The target is TsaE, a tRNA threonylcarbamoyladenosine biosynthesis protein from a Chlamydiota bacterium: MITSSPSETQREGMRLARTLLPGSLVALFGDLGAGKTTLVKGIITELTSLSMDEIPSPTFTYLHTYEATPPIFHFDLYRLQNASDFTQMGFLDYFSEGGICLIEWPERIASILPKNTLTVTLSHLENGRRKIDVCES

The starting binder is a nanobody, a single antibody domain that binds mainly through three loops, CDR1 to CDR3: QVQLQESGGGLVQAGGSLRLSCVASGRSISKLDTVWFRQAPGKERKFVAAISDEEIQYAESVKGRFTISRDNAKNTVHLQMNSLKPEDTAVYYCHSFDEPERLSYWGKGTQVTVSS

Predicted starting complex, target first:
Amino acid sequence: MITSSPSETQREGMRLARTLLPGSLVALFGDLGAGKTTLVKGIITELTSLSMDEIPSPTFTYLHTYEATPPIFHFDLYRLQNASDFTQMGFLDYFSEGGICLIEWPERIASILPKNTLTVTLSHLENGRRKIDVCES
Amino acid sequence: QVQLQESGGGLVQAGGSLRLSCVASGRSISKLDTVWFRQAPGKERKFVAAISDEEIQYAESVKGRFTISRDNAKNTVHLQMNSLKPEDTAVYYCHSFDEPERLSYWGKGTQVTVSS
């Protein structure tokens, strides 16, 4: 899937959200600025009816939770070192809460991701375009 | 190797004040983004305050009561905690991120106990 704008990336997130079930985990790979947060905001918008402006970026906080049915747990692990830190912070329990987990920068916890985790990879292309690849792990 | 050491915790009555310090070694604190987290037993670690070159942020529950600052000469980040409440009782952890190296570090934590 190739997108040509943030709006298209958001719509792809909304489309992806319709495939998610309670207990789904989505691991989002890609470099800084590749559109992971825009895609995540599209997913959250579809699942909660919040606007883009009501969906904050999890700067420094590592986790933002959304009240929904099922609940949504948005992780940004950019500043986290490894899976041990994730567990010590008490975050592992969220994988079994029956919510939808959206994980940016999952590389640091790859060793503890469940087998059925949906892997999404975002890449920069020329002229502001993005490539979005979705694969079950 | 970067190491972080917290100090300044202790027992204090509600309404009192404490000043936490996080001393860095192995790297200048001016090169690090530094965050205070806190963790009550059986709970996840929760964000308290952050300081970087670009901004300072606070959790809503501590705004107006806590102040984060850096002292580059002493290679130290401080958390001034005023008007303490029993809900502030936790182990407080200093966490730093070295953006160019893409490495993060944790201190061992300092206990803060606020009695009513």
């Amino acid at each position: 899937m190739i997108t040509s704008s943030p709006s298209e990336t958001q719509r792809e997130g909304m489309r992806l959200a319709r495939t998610l079930l309670p207990g789904s985990l989505v691991a989002l790979f890609g470099d800084l600025g590749a559109g992971k947060t825009t895609l995540v905001k599209g997913i959250i918008t579809e699942l909660t009816s919040l606007s883009m402006d009501e969906i904050p970026s999890p700067t420094f906080t590592y986790l933002h939770t959304y009240e929904a049915t099922p609940p949504i747990f948005h992780f940004d692990l950019y500043r986290l070192q490894n899976a041990s830190d994730f567990t010590q912070m008490g975050f592992l329990d969220y994988f079994s809460e029956g919510g939808i987990c959206l994980i940016e920068w999952p590389e640091r916890i790859a060793s503890i991701l469940p087998k059925n985790t949906l892997t999404v990879t975002l890449s920069h292309l020329e002229n502001g375009r993005r490539k979005i690849d979705v694969c079950e792990s | 190797q970067v190491q972080l050491q917290e100090s300044g915790g202790g027992l204090v009555q509600a309404g009192g004040s404490l000043r936490l310090s996080c001393v860095a070694s192995g790297r200048s604190i001016s090169k690090l983004d530094t965050v205070w987290f806190r963790q009550a037993p059986g709970k996840e670690r929760k964000f308290v305050a952050a300081i970087s070159d670009e901004e300072i942020q606070y959790a809503e529950s501590v705004k107006g009561r806590f102040t984060i600052s850096r002292d580059n000469a002493k290679n130290t980040v401080h958390l001034q905690m005023n008007s303490l409440k029993p809900e502030d009782t936790a182990v407080y952890y200093c966490h730093s991120f070295d953006e160019p190296e893409r490495l993060s570090y944790w201190g061992k934590g300092t206990q803060v106990t606020v009695s009513s």

Residues are numbered sequentially along each chain, so the nanobody numbers don't follow an antibody scheme. The structures and outcomes here are all computed, not measured: likely, but not verified in the lab.

TsaE helps bacteria make a modified base found in many tRNAs. The site on it combines greasy and charged surface. One loop offers F60, T61 and Y62, and another offers Y78, R79 and Q81. Nearby helices add D85, M89 and R108.

In the starting model, the binder's CDR2 residues A50, E55 and Q57 rest against the target's F60. In CDR1, D33 forms a salt bridge with R79. CDR3 covers the middle: H95 hydrogen-bonds to Y62, F97 lies against Y78 and R79, and E99 hydrogen-bonds to Y78. The framework helps too, with F37 and W106 both touching M89.

Each step below tests one or two swaps on the parent, the best design so far.

## Step 1: Q57A/S104Q

This step shortens Q57 in CDR2 to alanine and lengthens S104 in CDR3 to glutamine. Together they are predicted to be strongly deleterious, so the parent stays. Q57 lay against the target's F60, while S104 made a backbone hydrogen bond to Q81. With both changed, the model no longer settles on a clear way to bind. Alanine offers less surface to F60, and glutamine is bulkier than serine, but the pair can't show which swap matters more.

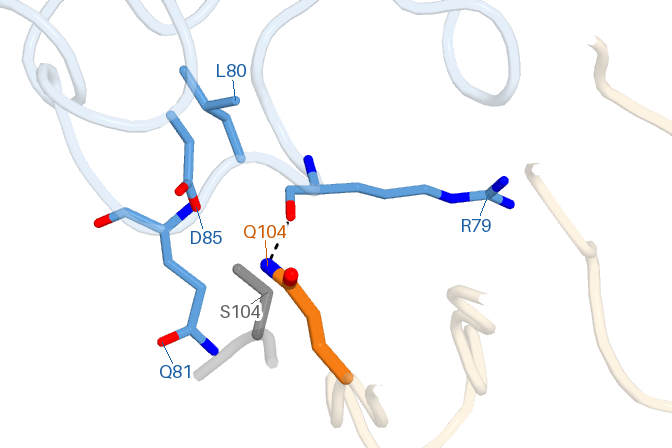
S104Q beside the target's R79, L80, Q81 and D85, with the old side chain gray, the new one orange and the target's residues blue. Only one of the repeated predictions is pictured each time, with dashes for its possible hydrogen bonds; some don't hold up in repeat predictions, and the text doesn't count them.

## Step 2: H95W

Here the CDR3 histidine that touches and hydrogen-bonds to the target's Y62 becomes tryptophan. The swap is expected to hurt badly, and the parent is unchanged. No well-defined binding arrangement remains in the model. Tryptophan is aromatic, like histidine, but considerably larger, so a likely reason is that this spot lacks room for it.

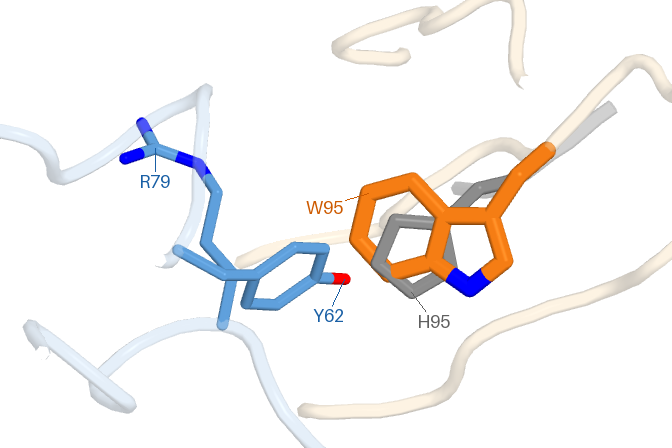
H95W in CDR3, near Y62 and R79 of the target.

## Step 3: D53G

D53 sits in CDR2 and has no steady contact with the target. Replacing it with glycine is predicted to be beneficial, and D53G joins the parent. Glycine makes no steady contact either, but its neighbor S52 now rests against the target's F60. Perhaps losing a charged side chain, and gaining glycine's flexibility, lets the loop settle better there.

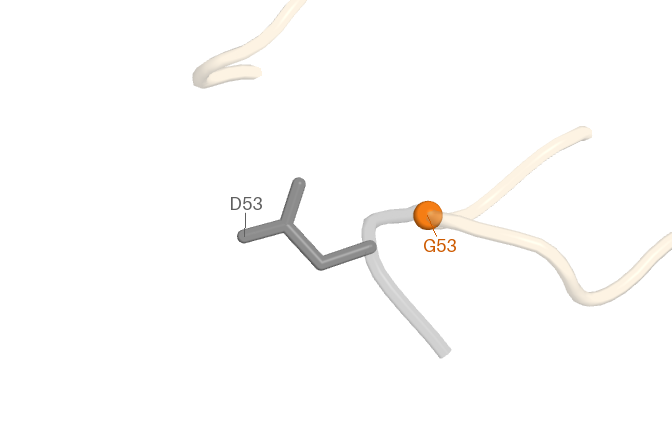
D53G in CDR2, with no target residue close enough to be drawn.

## Step 4: Q57K/L103E

Two loops change at once: Q57 in CDR2 becomes lysine, and L103 in CDR3 becomes glutamate. The pair is predicted to bind more tightly, and both swaps are carried forward. K57 keeps the contact with the target's F60 and adds T61. L103 hardly met Q81, whereas E103 hydrogen-bonds to it, as a polar side chain can and leucine's can't.

The whole binder also shifts. E55 and H95 gain contacts with F60 and M89, while E44 loses its hydrogen bond to Y94 and ends up near D93, another negative charge. With so much moving, the gain can't be assigned to either swap.

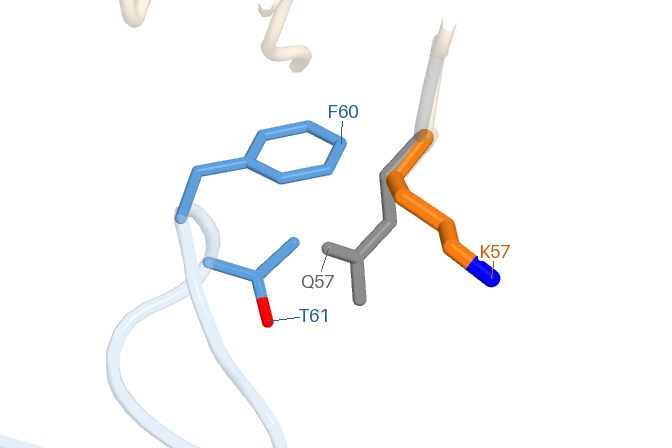
Q57K beside F60 and T61 of the target, with the old binder laid onto the new pose.

## Step 5: S52D

S52, the CDR2 serine now resting against the target's F60, becomes aspartate. This is predicted to be severely deleterious, and the parent keeps its serine. The model loses any convincing placement of the binder. Aspartate is larger than serine and carries a negative charge, and either difference could upset a close fit against an aromatic ring.

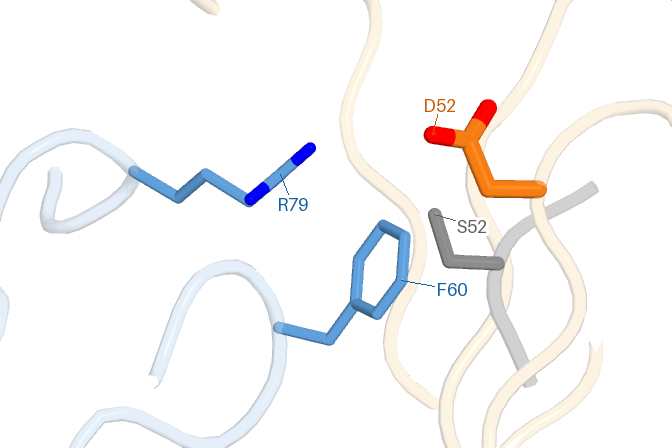
S52D in CDR2, near F60 and R79 of the target.

## Step 6: K31D/H95F

This step reverses a charge in CDR1, with K31 becoming aspartate, and returns to position 95 in CDR3, with histidine becoming phenylalanine. The combination is expected to help, and both swaps enter the parent. Residue 31 has no steady contact before or after. At 95, the histidine touched the target's M89, while F95 reaches both M89 and D85.

F37 also regains Y62, and F97 gains L80, though R102 loses a hydrogen bond to the backbone of Y78. Phenylalanine is greasier than histidine, which should suit M89. That makes H95F the easier swap to explain, but K31D was never tried alone.

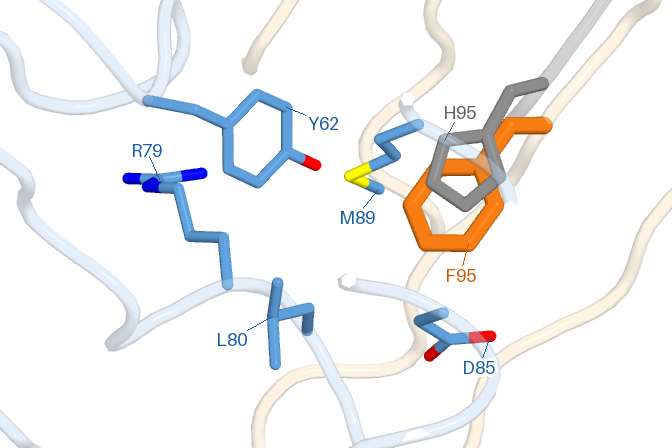
H95F in CDR3, among Y62, R79, L80, D85 and M89 of the target.

## Step 7: E101R

E101 is a CDR3 residue without a steady target contact, and here it becomes arginine. Despite the full reversal of charge, the swap is predicted to be neutral, and the parent stays as it was. R101 finds no steady partner on the target either, which fits the flat result.

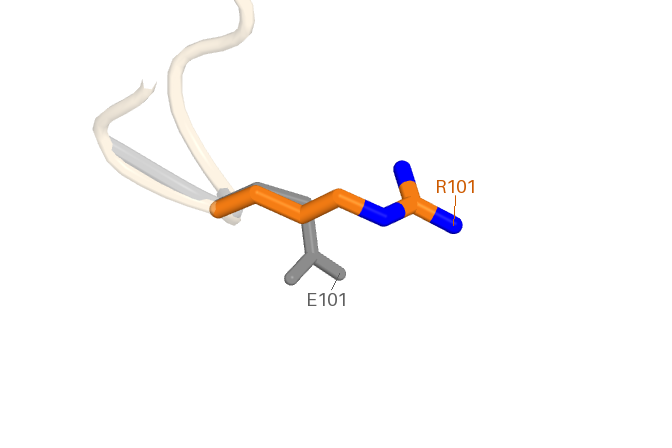
E101R in CDR3, with no target residue within drawing distance.

## Step 8: S28A

S28, in CDR1, loses its hydroxyl group and becomes alanine. The model expects no real difference, so the parent is kept. Neither side chain has a steady contact with the target, so there is no interaction here to lose or gain.

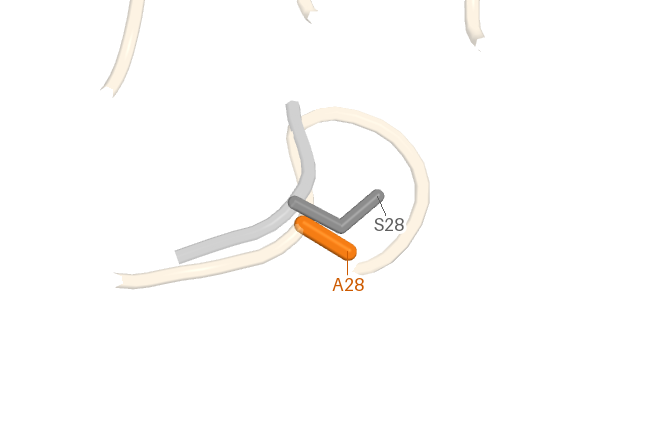
S28A in CDR1, where no target residue lies close enough to be drawn.

## Step 9: S52A/S104A

Two serines are trimmed to alanine, S52 in CDR2 and S104 in CDR3. The double swap is predicted to bind far more weakly, and the parent keeps both serines. S52 rested against the target's F60. S104 was hydrogen-bonding to Q81 through its backbone, and to Q81 and D85 through its side chain.

The model now finds no dependable pose. Alanine has no hydroxyl, so the side-chain hydrogen bonds of S104 can't form. That may explain much of the damage, but the two swaps were not separated.

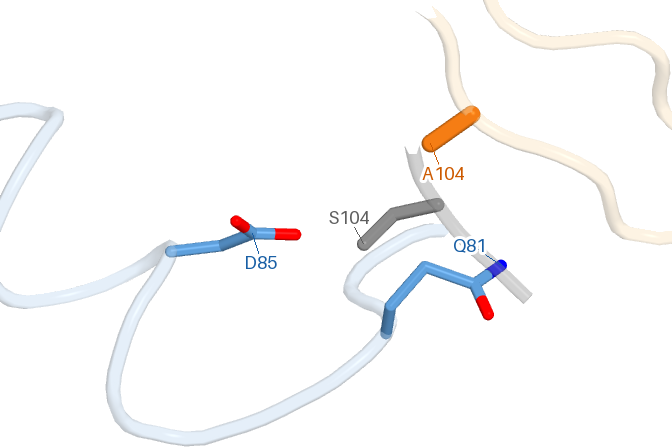
S104A in CDR3, beside Q81 and D85 of the target.

## Step 10: S28A/E101R

The CDR1 swap S28A and the CDR3 swap E101R are now made together. The pair is predicted to be as neutral as each swap was alone, and the parent doesn't change. Neither position has a steady target contact before or after, and nothing suggests that the two influence each other.

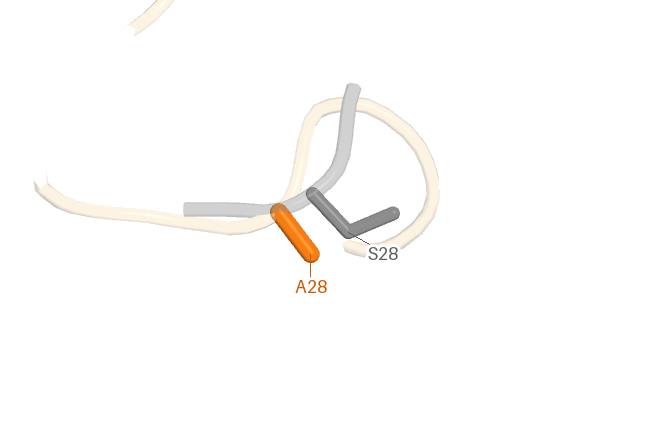
S28A in CDR1, shown for the double swap, with no target residue near enough to be drawn.

## Step 11: F97S/E103S

Both swaps are in CDR3, where F97 and E103 each become serine. Together they are expected to hurt a great deal, and the parent stands. F97 lay against the target's R79 and L80, but S97 only grazes Y62 and Q81. Residue 103 has just a slight contact with Q81 either way.

Losses spread further: F37 leaves Y62, R45 leaves Q88, and E99 loses its hydrogen bond to Y78. Serine is too small and polar to replace a phenylalanine ring, so F97S is the likelier culprit, though this remains an inference.

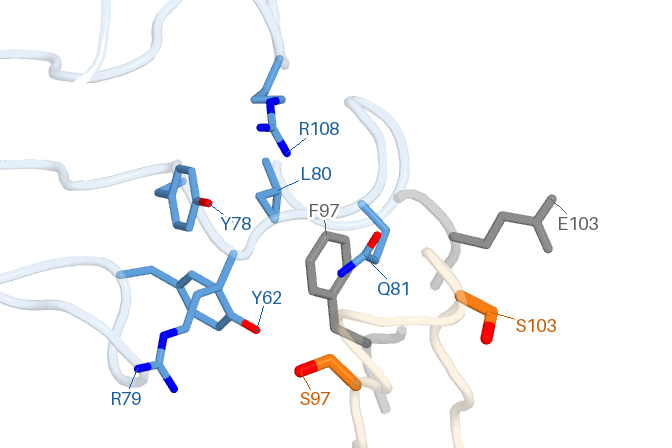
F97S and E103S in CDR3, with Y62, Y78, R79, L80, Q81 and R108 of the target.

## Step 12: F95Y/S104N

F95 gains a hydroxyl as tyrosine, and S104 becomes the larger asparagine. The pair is predicted to be heavily deleterious, so neither swap is kept. F95 had been touching the target's D85 and M89, and S104 had been hydrogen-bonding to Q81 and D85. No reliable pose survives. Both changes add size in a close-fitting region, which may be the trouble, but the contacts don't say which one does the harm.

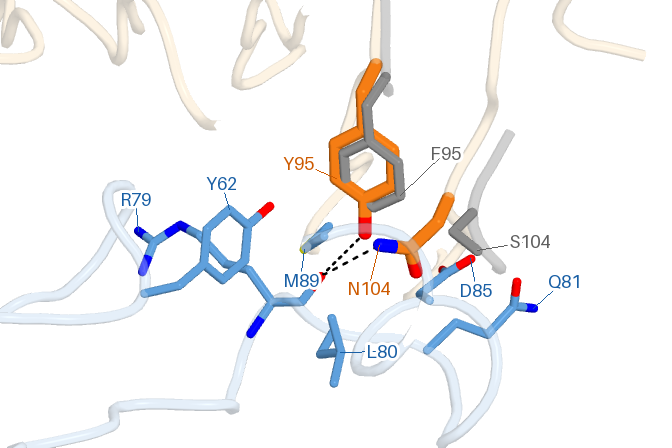
F95Y and S104N in CDR3, near Y62, R79, L80, Q81, D85 and M89 of the target.

## Step 13: F95N

Position 95 is now tested by itself, with phenylalanine becoming asparagine. The swap is predicted to weaken binding greatly, and F95 stays in the parent. Contact with the target's D85 and M89 disappears, leaving N95 with only a faint touch on Y62.

The binder shifts, and new contacts such as V35 on F60 don't make up for the loss. Asparagine is small and polar, a poor substitute for an aromatic ring against M89.

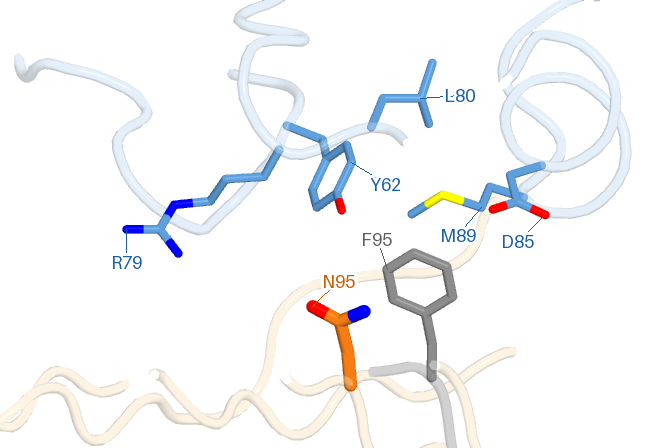
F95N in CDR3, with Y62, R79, L80, D85 and M89 of the target.

## Step 14: F95I/R102Y

In CDR3, F95 becomes isoleucine, greasy but not aromatic, and R102 becomes tyrosine. Together they are expected to be highly damaging, and the parent remains. R102 sat near the target's R108, so removing its positive charge might have eased a repulsion. Any such relief doesn't rescue the pair, and the binding pose is lost. Isoleucine lacks the flat ring of phenylalanine, which may matter, but R102Y could also contribute.

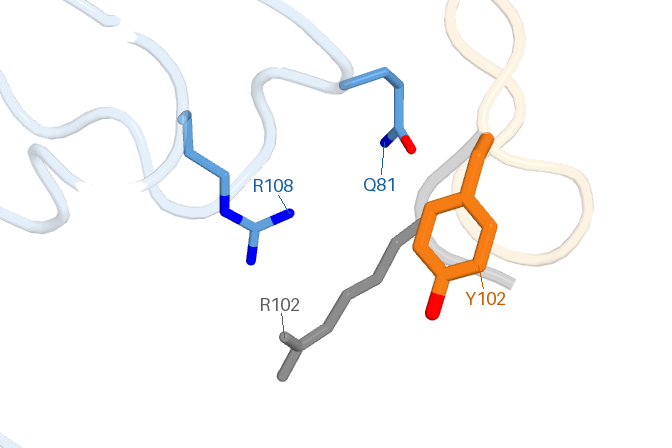
R102Y in CDR3, near Q81 and R108 of the target.

## Step 15: I56Y

I56, in CDR2, becomes tyrosine. The larger aromatic side chain is predicted to make no real difference, and the parent is retained. Isoleucine made only marginal contact with the target's F60, and tyrosine does no better, so the added ring seems to go unused.

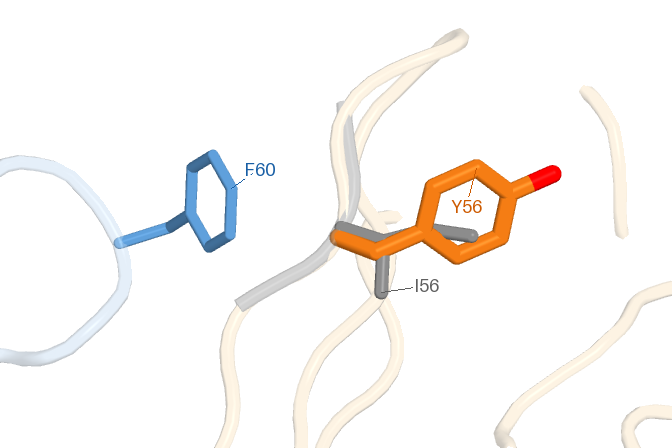
I56Y in CDR2, beside F60 of the target.

## What this target wants from a binder

The best design is the parent from step 6, carrying K31D, D53G, Q57K, H95F and L103E. It is predicted to bind far more tightly than the start: QVQLQESGGGLVQAGGSLRLSCVASGRSISDLDTVWFRQAPGKERKFVAAISGEEIKYAESVKGRFTISRDNAKNTVHLQMNSLKPEDTAVYYCFSFDEPERESYWGKGTQVTVSS

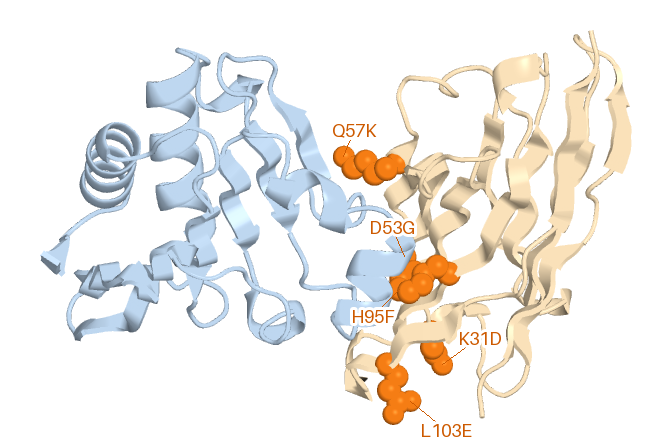
The whole complex, with the target pale blue, the binder pale orange and the side chains that differ from the start as orange spheres.

The predictions favor a CDR3 that places a phenylalanine at 95 against M89 and D85. Asparagine fails there on its own, and tyrosine and isoleucine fail in company. Tryptophan fails in an earlier parent that had histidine. An aromatic side chain at 97, against R79 and L80, also looks important, though its only test included a second swap.

Serine looks best at 104, where it hydrogen-bonds to Q81 and D85. Glutamine, alanine and asparagine all fail there, but always alongside another swap.

Around F60, CDR2 does best with a small, neutral serine at 52, since aspartate alone is ruinous. Glycine at 53 helps without touching the target. Lysine at 57 and glutamate at 103 arrived together, so their shares of the gain are unknown, as is that of aspartate at 31.

Positions 28, 56 and 101 barely affect the prediction, so effort is better spent elsewhere. Above all, avoid putting bulk, charge or small polar side chains where a close-fitting residue already does its job.